An arginine, with its long, positively charged side chain, is the most distinctive residue of a largely helical site on a DUF4158 domain-containing protein from Salmonella enterica. That protein is the target here, and the binder is a minibinder of 94 residues. Every structure and every effect on binding described below is computed rather than measured.

The target sequence is: MDACDTAYPRLKSNITTYQLERWYTPTGEEQDFCSKSLRDGQYKLGFFLLLKTFQCLGYFVTTAYIPGSIINHIASTEALKAEPQQLVAYDSSRTRRHHIGLIRTFLNVKPFSAKGRMLMMQAMAACALTKN

The starting design is: MLKLKLTASRQKNPFDGEDIFLAKLTVSGDEEEAEKKAERIRENAIEQQLKKSQISVGGIWENEEDGKKSWSVWFAVKGATEEEFEEIVSEILQ

In silico complex, binder last:
């Protein structure tokens, strides 16, 4: 049994339109929080990608592990354009770490312990996230 | 036959102002083989990311131009010299 047989949730690449709308649409409360905390539209895209995928997974991933259908849905809902160059730059930035902190505060969750983080990273490395 | 194209530049990260190399490897040719090669390139880049915290690897993006498809993998390398960046690319392409 490899680590891909664990019960860790993963993002689906073949998600339906119904699932996109139900699981990955920012709520009014989430939009209000984002608007009060962030000024730049492209900062908002990264924030919502982290927020909505964290709510489904229970842990943070870089945008590289987020299927394009989810990225495009969130970008479209927020009237933003998903640009691969900007997503990679965001994933390498201190801004992403700042957004993780904002999301934890918004959702009232504590950071993972170092041991918990290591186990999560090991599971992610052993299980390929499905693209498109 | 597959073709590989590297596009890269040193720039300031628009989200925090840090110096980065922002790079794209694009694979074209036979569609099935090009997509599989792009997947392998991304896997290699993720292996480098696990070894070196200065690397950030993007998803795979499909492009279409003049009816022909290609696949691109974006990645960023922060705090690297040009020589270090070239070594990382070389390892990603193996």
């Amino acid at each position: 049994m490899d680590a891909c047989d664990t019960a860790y949730p993963r993002l689906k690449s073949n998600i339906t339109t119904y699932q996109l709308e139900r699981w990955y649409t920012p709520t009014g409360e989430e939009q209000d929080f984002c608007s009060k905390s962030l000024r730049d539209g492209q900062y908002k895209l990264g924030f919502f990608l982290l927020l909505k995928t964290f709510q489904c997974l229970g842990y943070f991933v870089t945008t590289a592990y987020i299927p394009g259908s989810i990225i495009n849905h969130i970008a479209s809902t927020e009237a933003l354009k998903a640009e691969p160059q900007q997503l990679v730059a965001y994933d390498s930035s201190r801004t992403r770490r700042h957004h993780i902190g904002l999301i934890r505060t918004f959702l009232n969750v504590k950071p993972f312990s170092a041991k918990g983080r290591m186990l999560m990273m090991q599971a992610m490395a052993a299980c390929a996230l499905t693209k498109n | 036959m597959l073709k590989l194209k590297l596009t890269a530049s040193r720039q300031k990260n628009p989200f925090d102002g840090e110096d980065i190399f922002l790079a794209k490897l694009t694979v074209s040719g036979d569609e099935e083989e090009a997509e599989k090669k792009a997947e392998r390139i991304r896997e290699n880049a993720i292996e480098q990311q696990l070894k070196k915290s200065q690397i950030s690897v993007g998803g795979i993006w499909e492009n279409e131009e003049d009816g022909k498809k290609s696949w691109s993998v974006w990645f960023a390398v922060k705090g690297a010299t040009e020589e270090e960046f070239e070594e990382i690319v070389s390892e990603i392409l193996q």

The arginine is target R94, which forms a salt bridge with binder E18 and hydrogen bonds with binder D16. In the same loop as D16, binder F15 lies against target Q42, Y43, Q86, A89 and Y90, while binder N13 and P14 touch target A89. Strands supply further contacts: binder W61 rests on target P84 and L87, binder W74 on target P84, Q85 and V88, and binder S56 and K78 on or near target S92. Each mutant is made from, and compared with, the best design so far, called the working design. Mutated positions always belong to the binder.

The first mutant combines E to Y at position 18 with W to S at position 74, and it ranks far worse. Tyrosine cannot reproduce the salt bridge to target R94, and serine is too small to cover target P84, Q85 and V88 as tryptophan does. Either loss could be responsible, and the model finds no reliable bound arrangement in which to examine the new contacts.

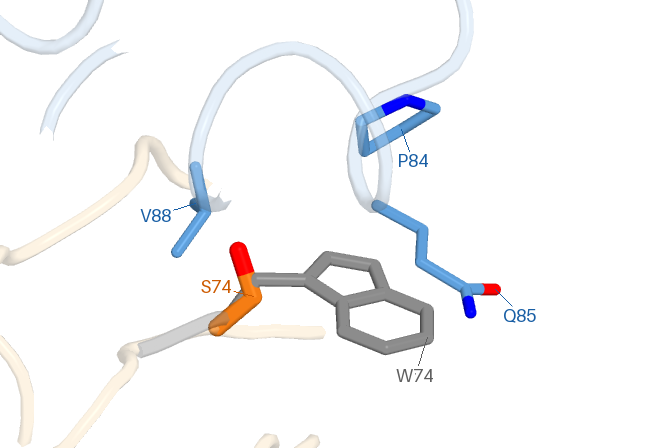
W to S at position 74, overlaid on the earlier pose beside target P84, Q85 and V88, with the old side chain gray, the new one orange and target residues blue. Here and below, any dashes link polar atoms that lie close in one sampled model; the discussion ignores those that don't recur across predictions.

Changing R to N at position 42 together with S to G at position 56 is predicted to be very damaging. Binder R42, in the first helix, only grazes target A64 and Y65, whereas binder S56 touches target S92 and hydrogen bonds to the backbone of target V88. Glycine removes that side chain and may loosen the strand, though the mutant's placement is too uncertain to confirm this.

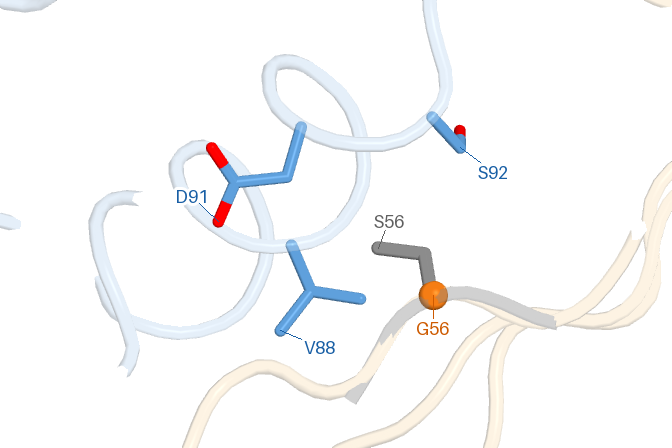
S to G at position 56, overlaid on the earlier pose near target V88, D91 and S92.

With V to I at position 57 and W to Q at position 74, predicted affinity falls steeply. Binder V57 makes only marginal contact with target A64 and V88, and isoleucine is a modest enlargement. Replacing a broad aromatic surface with flexible, polar glutamine seems the likelier cause, but no credible complex emerges and the effects cannot be separated.

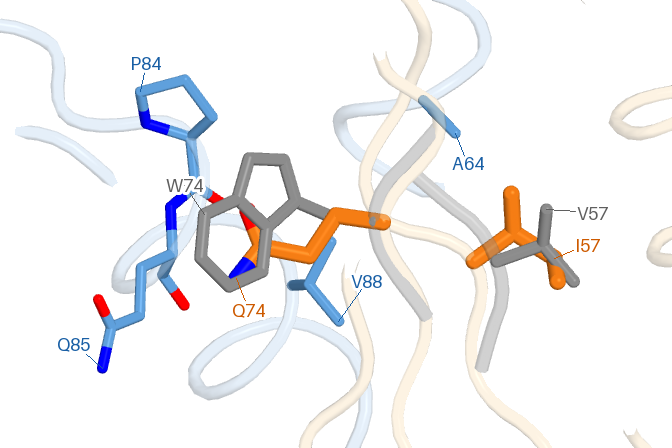
V to I at position 57 and W to Q at position 74, overlaid on the earlier pose with target A64, P84, Q85 and V88.

Pairing F to I at position 15 with E to P at position 18 makes the modelled interaction much weaker, leaving the binder without a well-defined position. Isoleucine is hydrophobic but lacks the flat ring that lies against target Y43 and Y90. Proline gives up the salt bridge to target R94 and, having no backbone amide hydrogen, generally fits strands poorly.

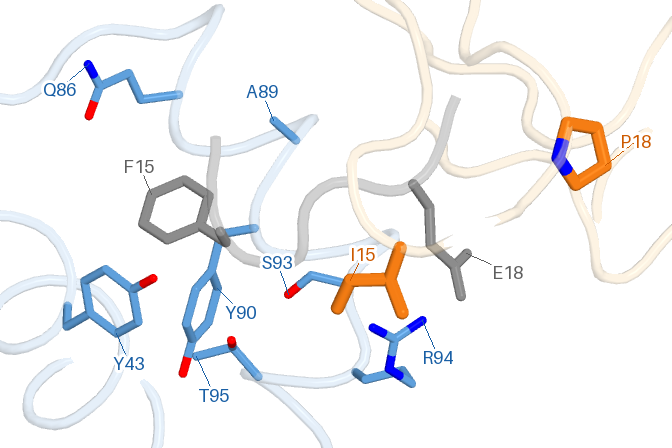
F to I at position 15 and E to P at position 18, overlaid on the earlier pose among target Y43, A89, Y90 and R94.

A mutant carrying R to P at position 42 and V to L at position 57 ranks far worse and cannot be placed with confidence. Both original residues are peripheral to the interface, so their contacts explain little. Proline may disrupt the binder's first helix, or leucine may fit the strand less well than valine.

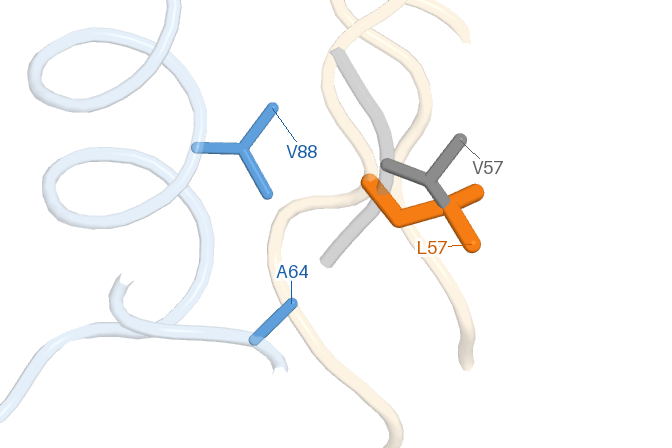
V to L at position 57, overlaid on the earlier pose near target A64 and V88.

Together, F to M at position 15 and I to A at position 60 are expected to hurt considerably, and no dependable complex is obtained. Flexible methionine may be a poor substitute for the rigid ring between the target's tyrosines. Binder I60 has no persistent contact with the target, but shortening it could disturb the binder's own packing.

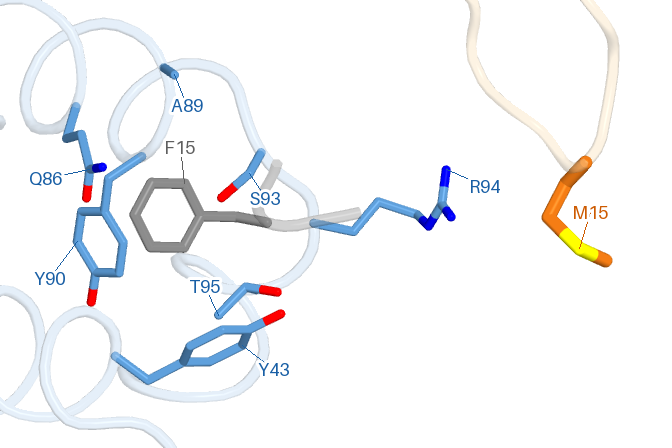
F to M at position 15, overlaid on the earlier pose among target Y43, Q86, A89 and Y90.

The combination of W to F at position 74 and E to K at position 91 is predicted to be advantageous. The smaller ring keeps target P84 and Q85, while its contact with target V88 becomes borderline. Elsewhere, binder L22 gains contact with target A89 and binder S56 with target D91, and the backbone of binder F15 loses a hydrogen bond to target Y43. A compact ring may let the strands settle differently, although the charge reversal at position 91, which makes no lasting target contact, could also contribute. Both mutations enter the working design.

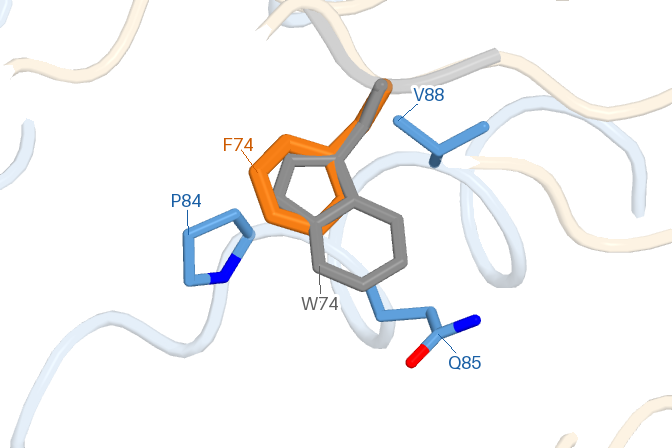
W to F at position 74, beside target P84, Q85 and V88.

Predicted affinity rises with I to L at position 46, which is carried forward. Both residues merely brush target A64 and Y65, so the contacts do not account for the gain. Leucine generally favors helices more than isoleucine does and may suit the binder's first helix better.

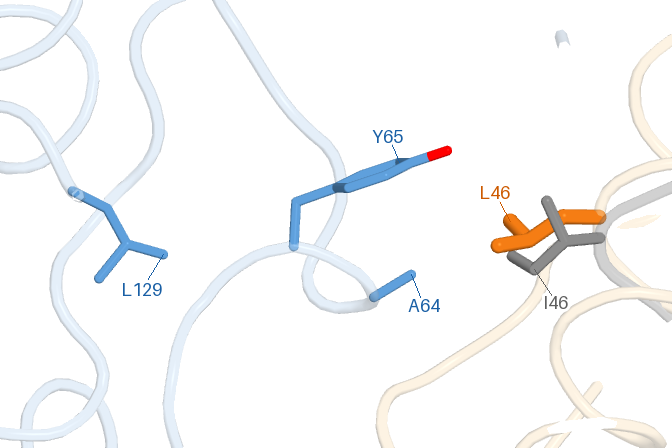
I to L at position 46, with target A64, Y65 and L129.

Introducing F to Y at position 74 and G to N at position 79 makes the modelled interaction stronger, and both are retained. Tyrosine keeps an aromatic face on target P84 and Q85 but not the intermittent contact with target V88. Its hydroxyl may suit a partly polar surface, although no new hydrogen bond appears. Loop position 79 does not engage the target consistently before or after, and neither mutation can be credited alone.

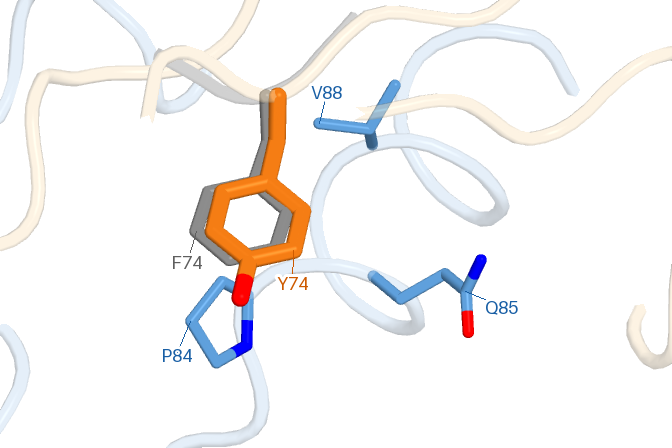
F to Y at position 74, beside target P84, Q85 and V88.

The mutant with K to N at position 52 and S to V at position 56 ranks better and becomes the working design. Where serine now touches only target S92, valine reaches target D91 as well. Binder K78 also comes to rest on target S92, while binder N13 loses its hydrogen bond to that residue. Valine's added surface and preference for strands offer a plausible explanation, though an indirect effect from loop position 52, which has no stable target contact, remains possible.

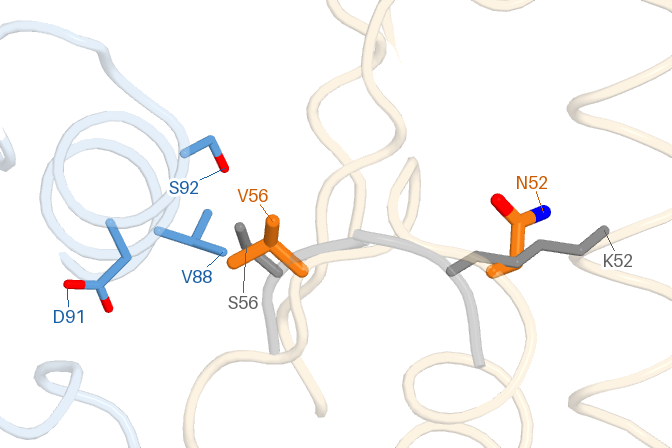
S to V at position 56 and K to N at position 52, shown with target V88, D91 and S92.

Combining D to R at position 16 with A to L at position 23 is predicted to be severely damaging, with no trustworthy binding mode. Binder D16 lies against target S93 and R94 and hydrogen bonds with the latter. Arginine brings a bulky, like-charged side chain toward target R94, which probably disturbs this arrangement. Binder A23 is not a regular contact, but enlarging it might strain the fold.

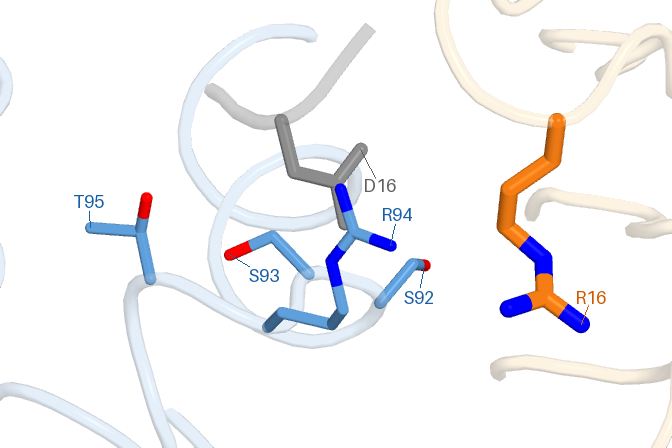
D to R at position 16, overlaid on the earlier pose near target S92, S93, R94 and T95.

On its own, F to Y at position 15 makes predicted affinity fall sharply. The ring still meets target Y43, Q86, A89 and Y90, and the tyrosine even gains a hydrogen bond to target Q86. However, contact with target Q42 disappears, as does a backbone hydrogen bond that binder P14 makes to target Y43 in the working design. The hydroxyl appears to shift a closely fitted loop, at a cost the new bond does not repay.

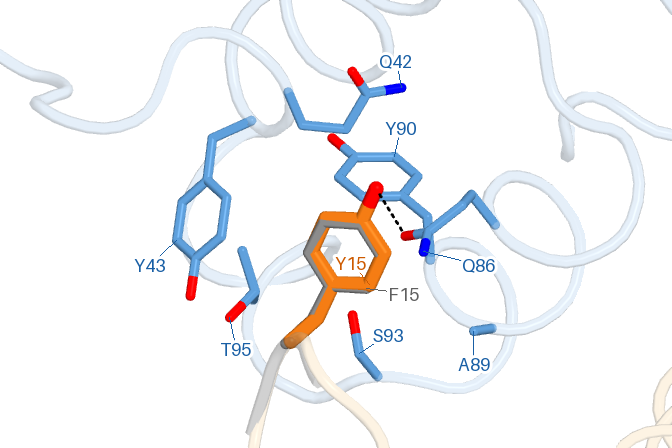
F to Y at position 15, among target Q42, Y43, Q86, A89 and Y90.

Changing L to V at position 46 is predicted to be tolerated, with the ranking about the same. The shorter side chain loses a faint contact with target Y65, and binder R42 loses the hydrogen bond it has acquired to the backbone of target A64. These contacts seem to contribute little, and since valine also favors helices less than leucine, helix preference is at most a partial account of this position. The working design keeps leucine.

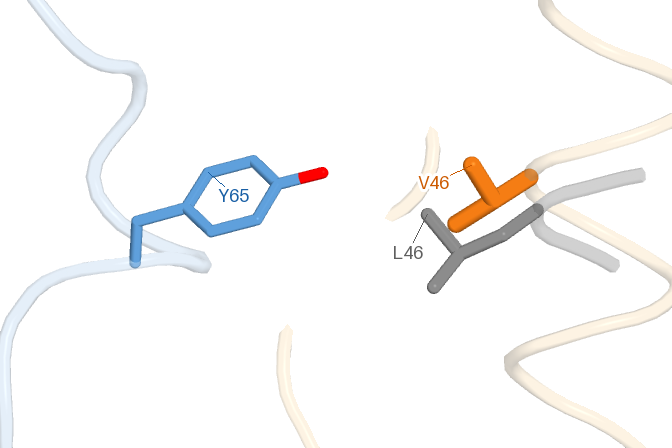
L to V at position 46, near target Y65.

With F to M at position 15 and R to H at position 42, the modelled interaction gets far weaker and the binder's placement is unresolved. Histidine may be too short to reach the backbone of target A64, but the previous mutant loses that bond with little consequence. Suspicion therefore falls mainly on methionine, which again removes the ring lying against target Y43 and Y90.

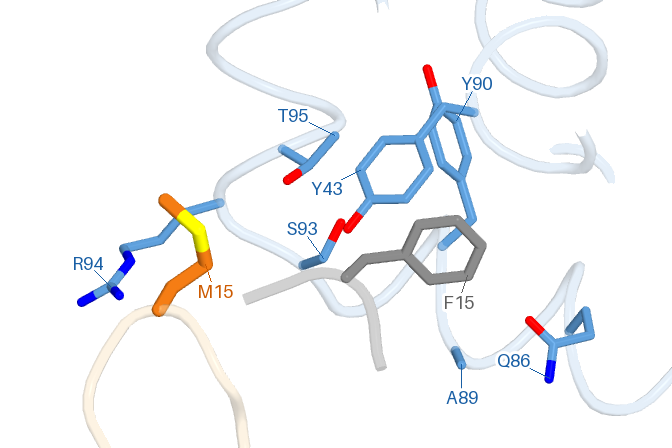
F to M at position 15, overlaid on the earlier pose with target Y43, A89, Y90 and T95.

Substituting F to D at position 15 and Y to E at position 74 is expected to hurt greatly, and the prediction yields no convincing complex. Both mutations replace an aromatic ring with a carboxylate. Burying these charges against target Y43 and Y90, or against target P84, would presumably cost hydration as well as packing.

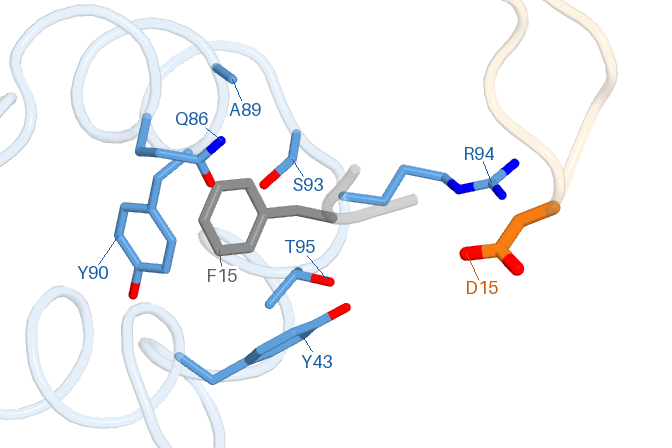
F to D at position 15, overlaid on the earlier pose among target Y43, Q86, A89 and Y90.

Predicted affinity is essentially unchanged by A to V at position 76. Valine sits against target V88 and S92, which alanine scarcely reaches. Binder N13 regains its hydrogen bond to target S92 and binder Y74 contacts target V88, but packing is lost between binder E18 and target R94 and between binder L22 and target A89. The gains and losses seem to cancel, and alanine stays.

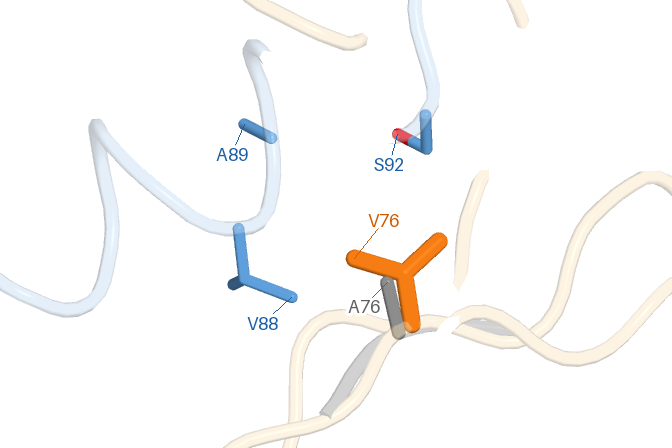
A to V at position 76, beside target V88, A89 and S92.

The best design overall ranks far better than the start and has a confidently predicted interface. It differs in binder L46, N52, V56, Y74, N79 and K91, of which only V56 and Y74 contact the target steadily.

Its sequence is: MLKLKLTASRQKNPFDGEDIFLAKLTVSGDEEEAEKKAERIRENALEQQLKNSQIVVGGIWENEEDGKKSWSVYFAVKNATEEEFEEIVSKILQ

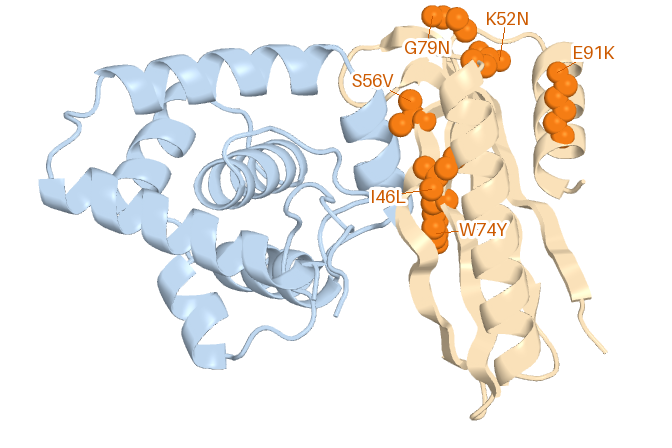
The final complex, with the target pale blue, the binder pale orange and side chains that differ from the start as orange spheres.

The predictions favor a binder that places phenylalanine at position 15 against target Q42, Y43, Q86, A89 and Y90, where even an added hydroxyl is unwelcome. Around it, they favor keeping acidic D16 and E18 beside target R94, although these are only ever changed alongside other positions. The best-ranked design also puts an aromatic ring at position 74, tyrosine, on target P84 and Q85, and a small branched residue at position 56, valine, on target D91 and S92. Binder N13, P14 and L22 on target A89, and binder W61 on target A82, P84 and L87, support these contacts but are untested. At the margin, leucine or valine is preferred to isoleucine at position 46. The mutants that rank poorly suggest avoiding non-aromatic residues at positions 15 and 74, positive charge facing target R94, and proline or glycine within the binder's helices and strands. An extra contact or hydrogen bond does not by itself improve predicted binding when existing ones are lost in exchange.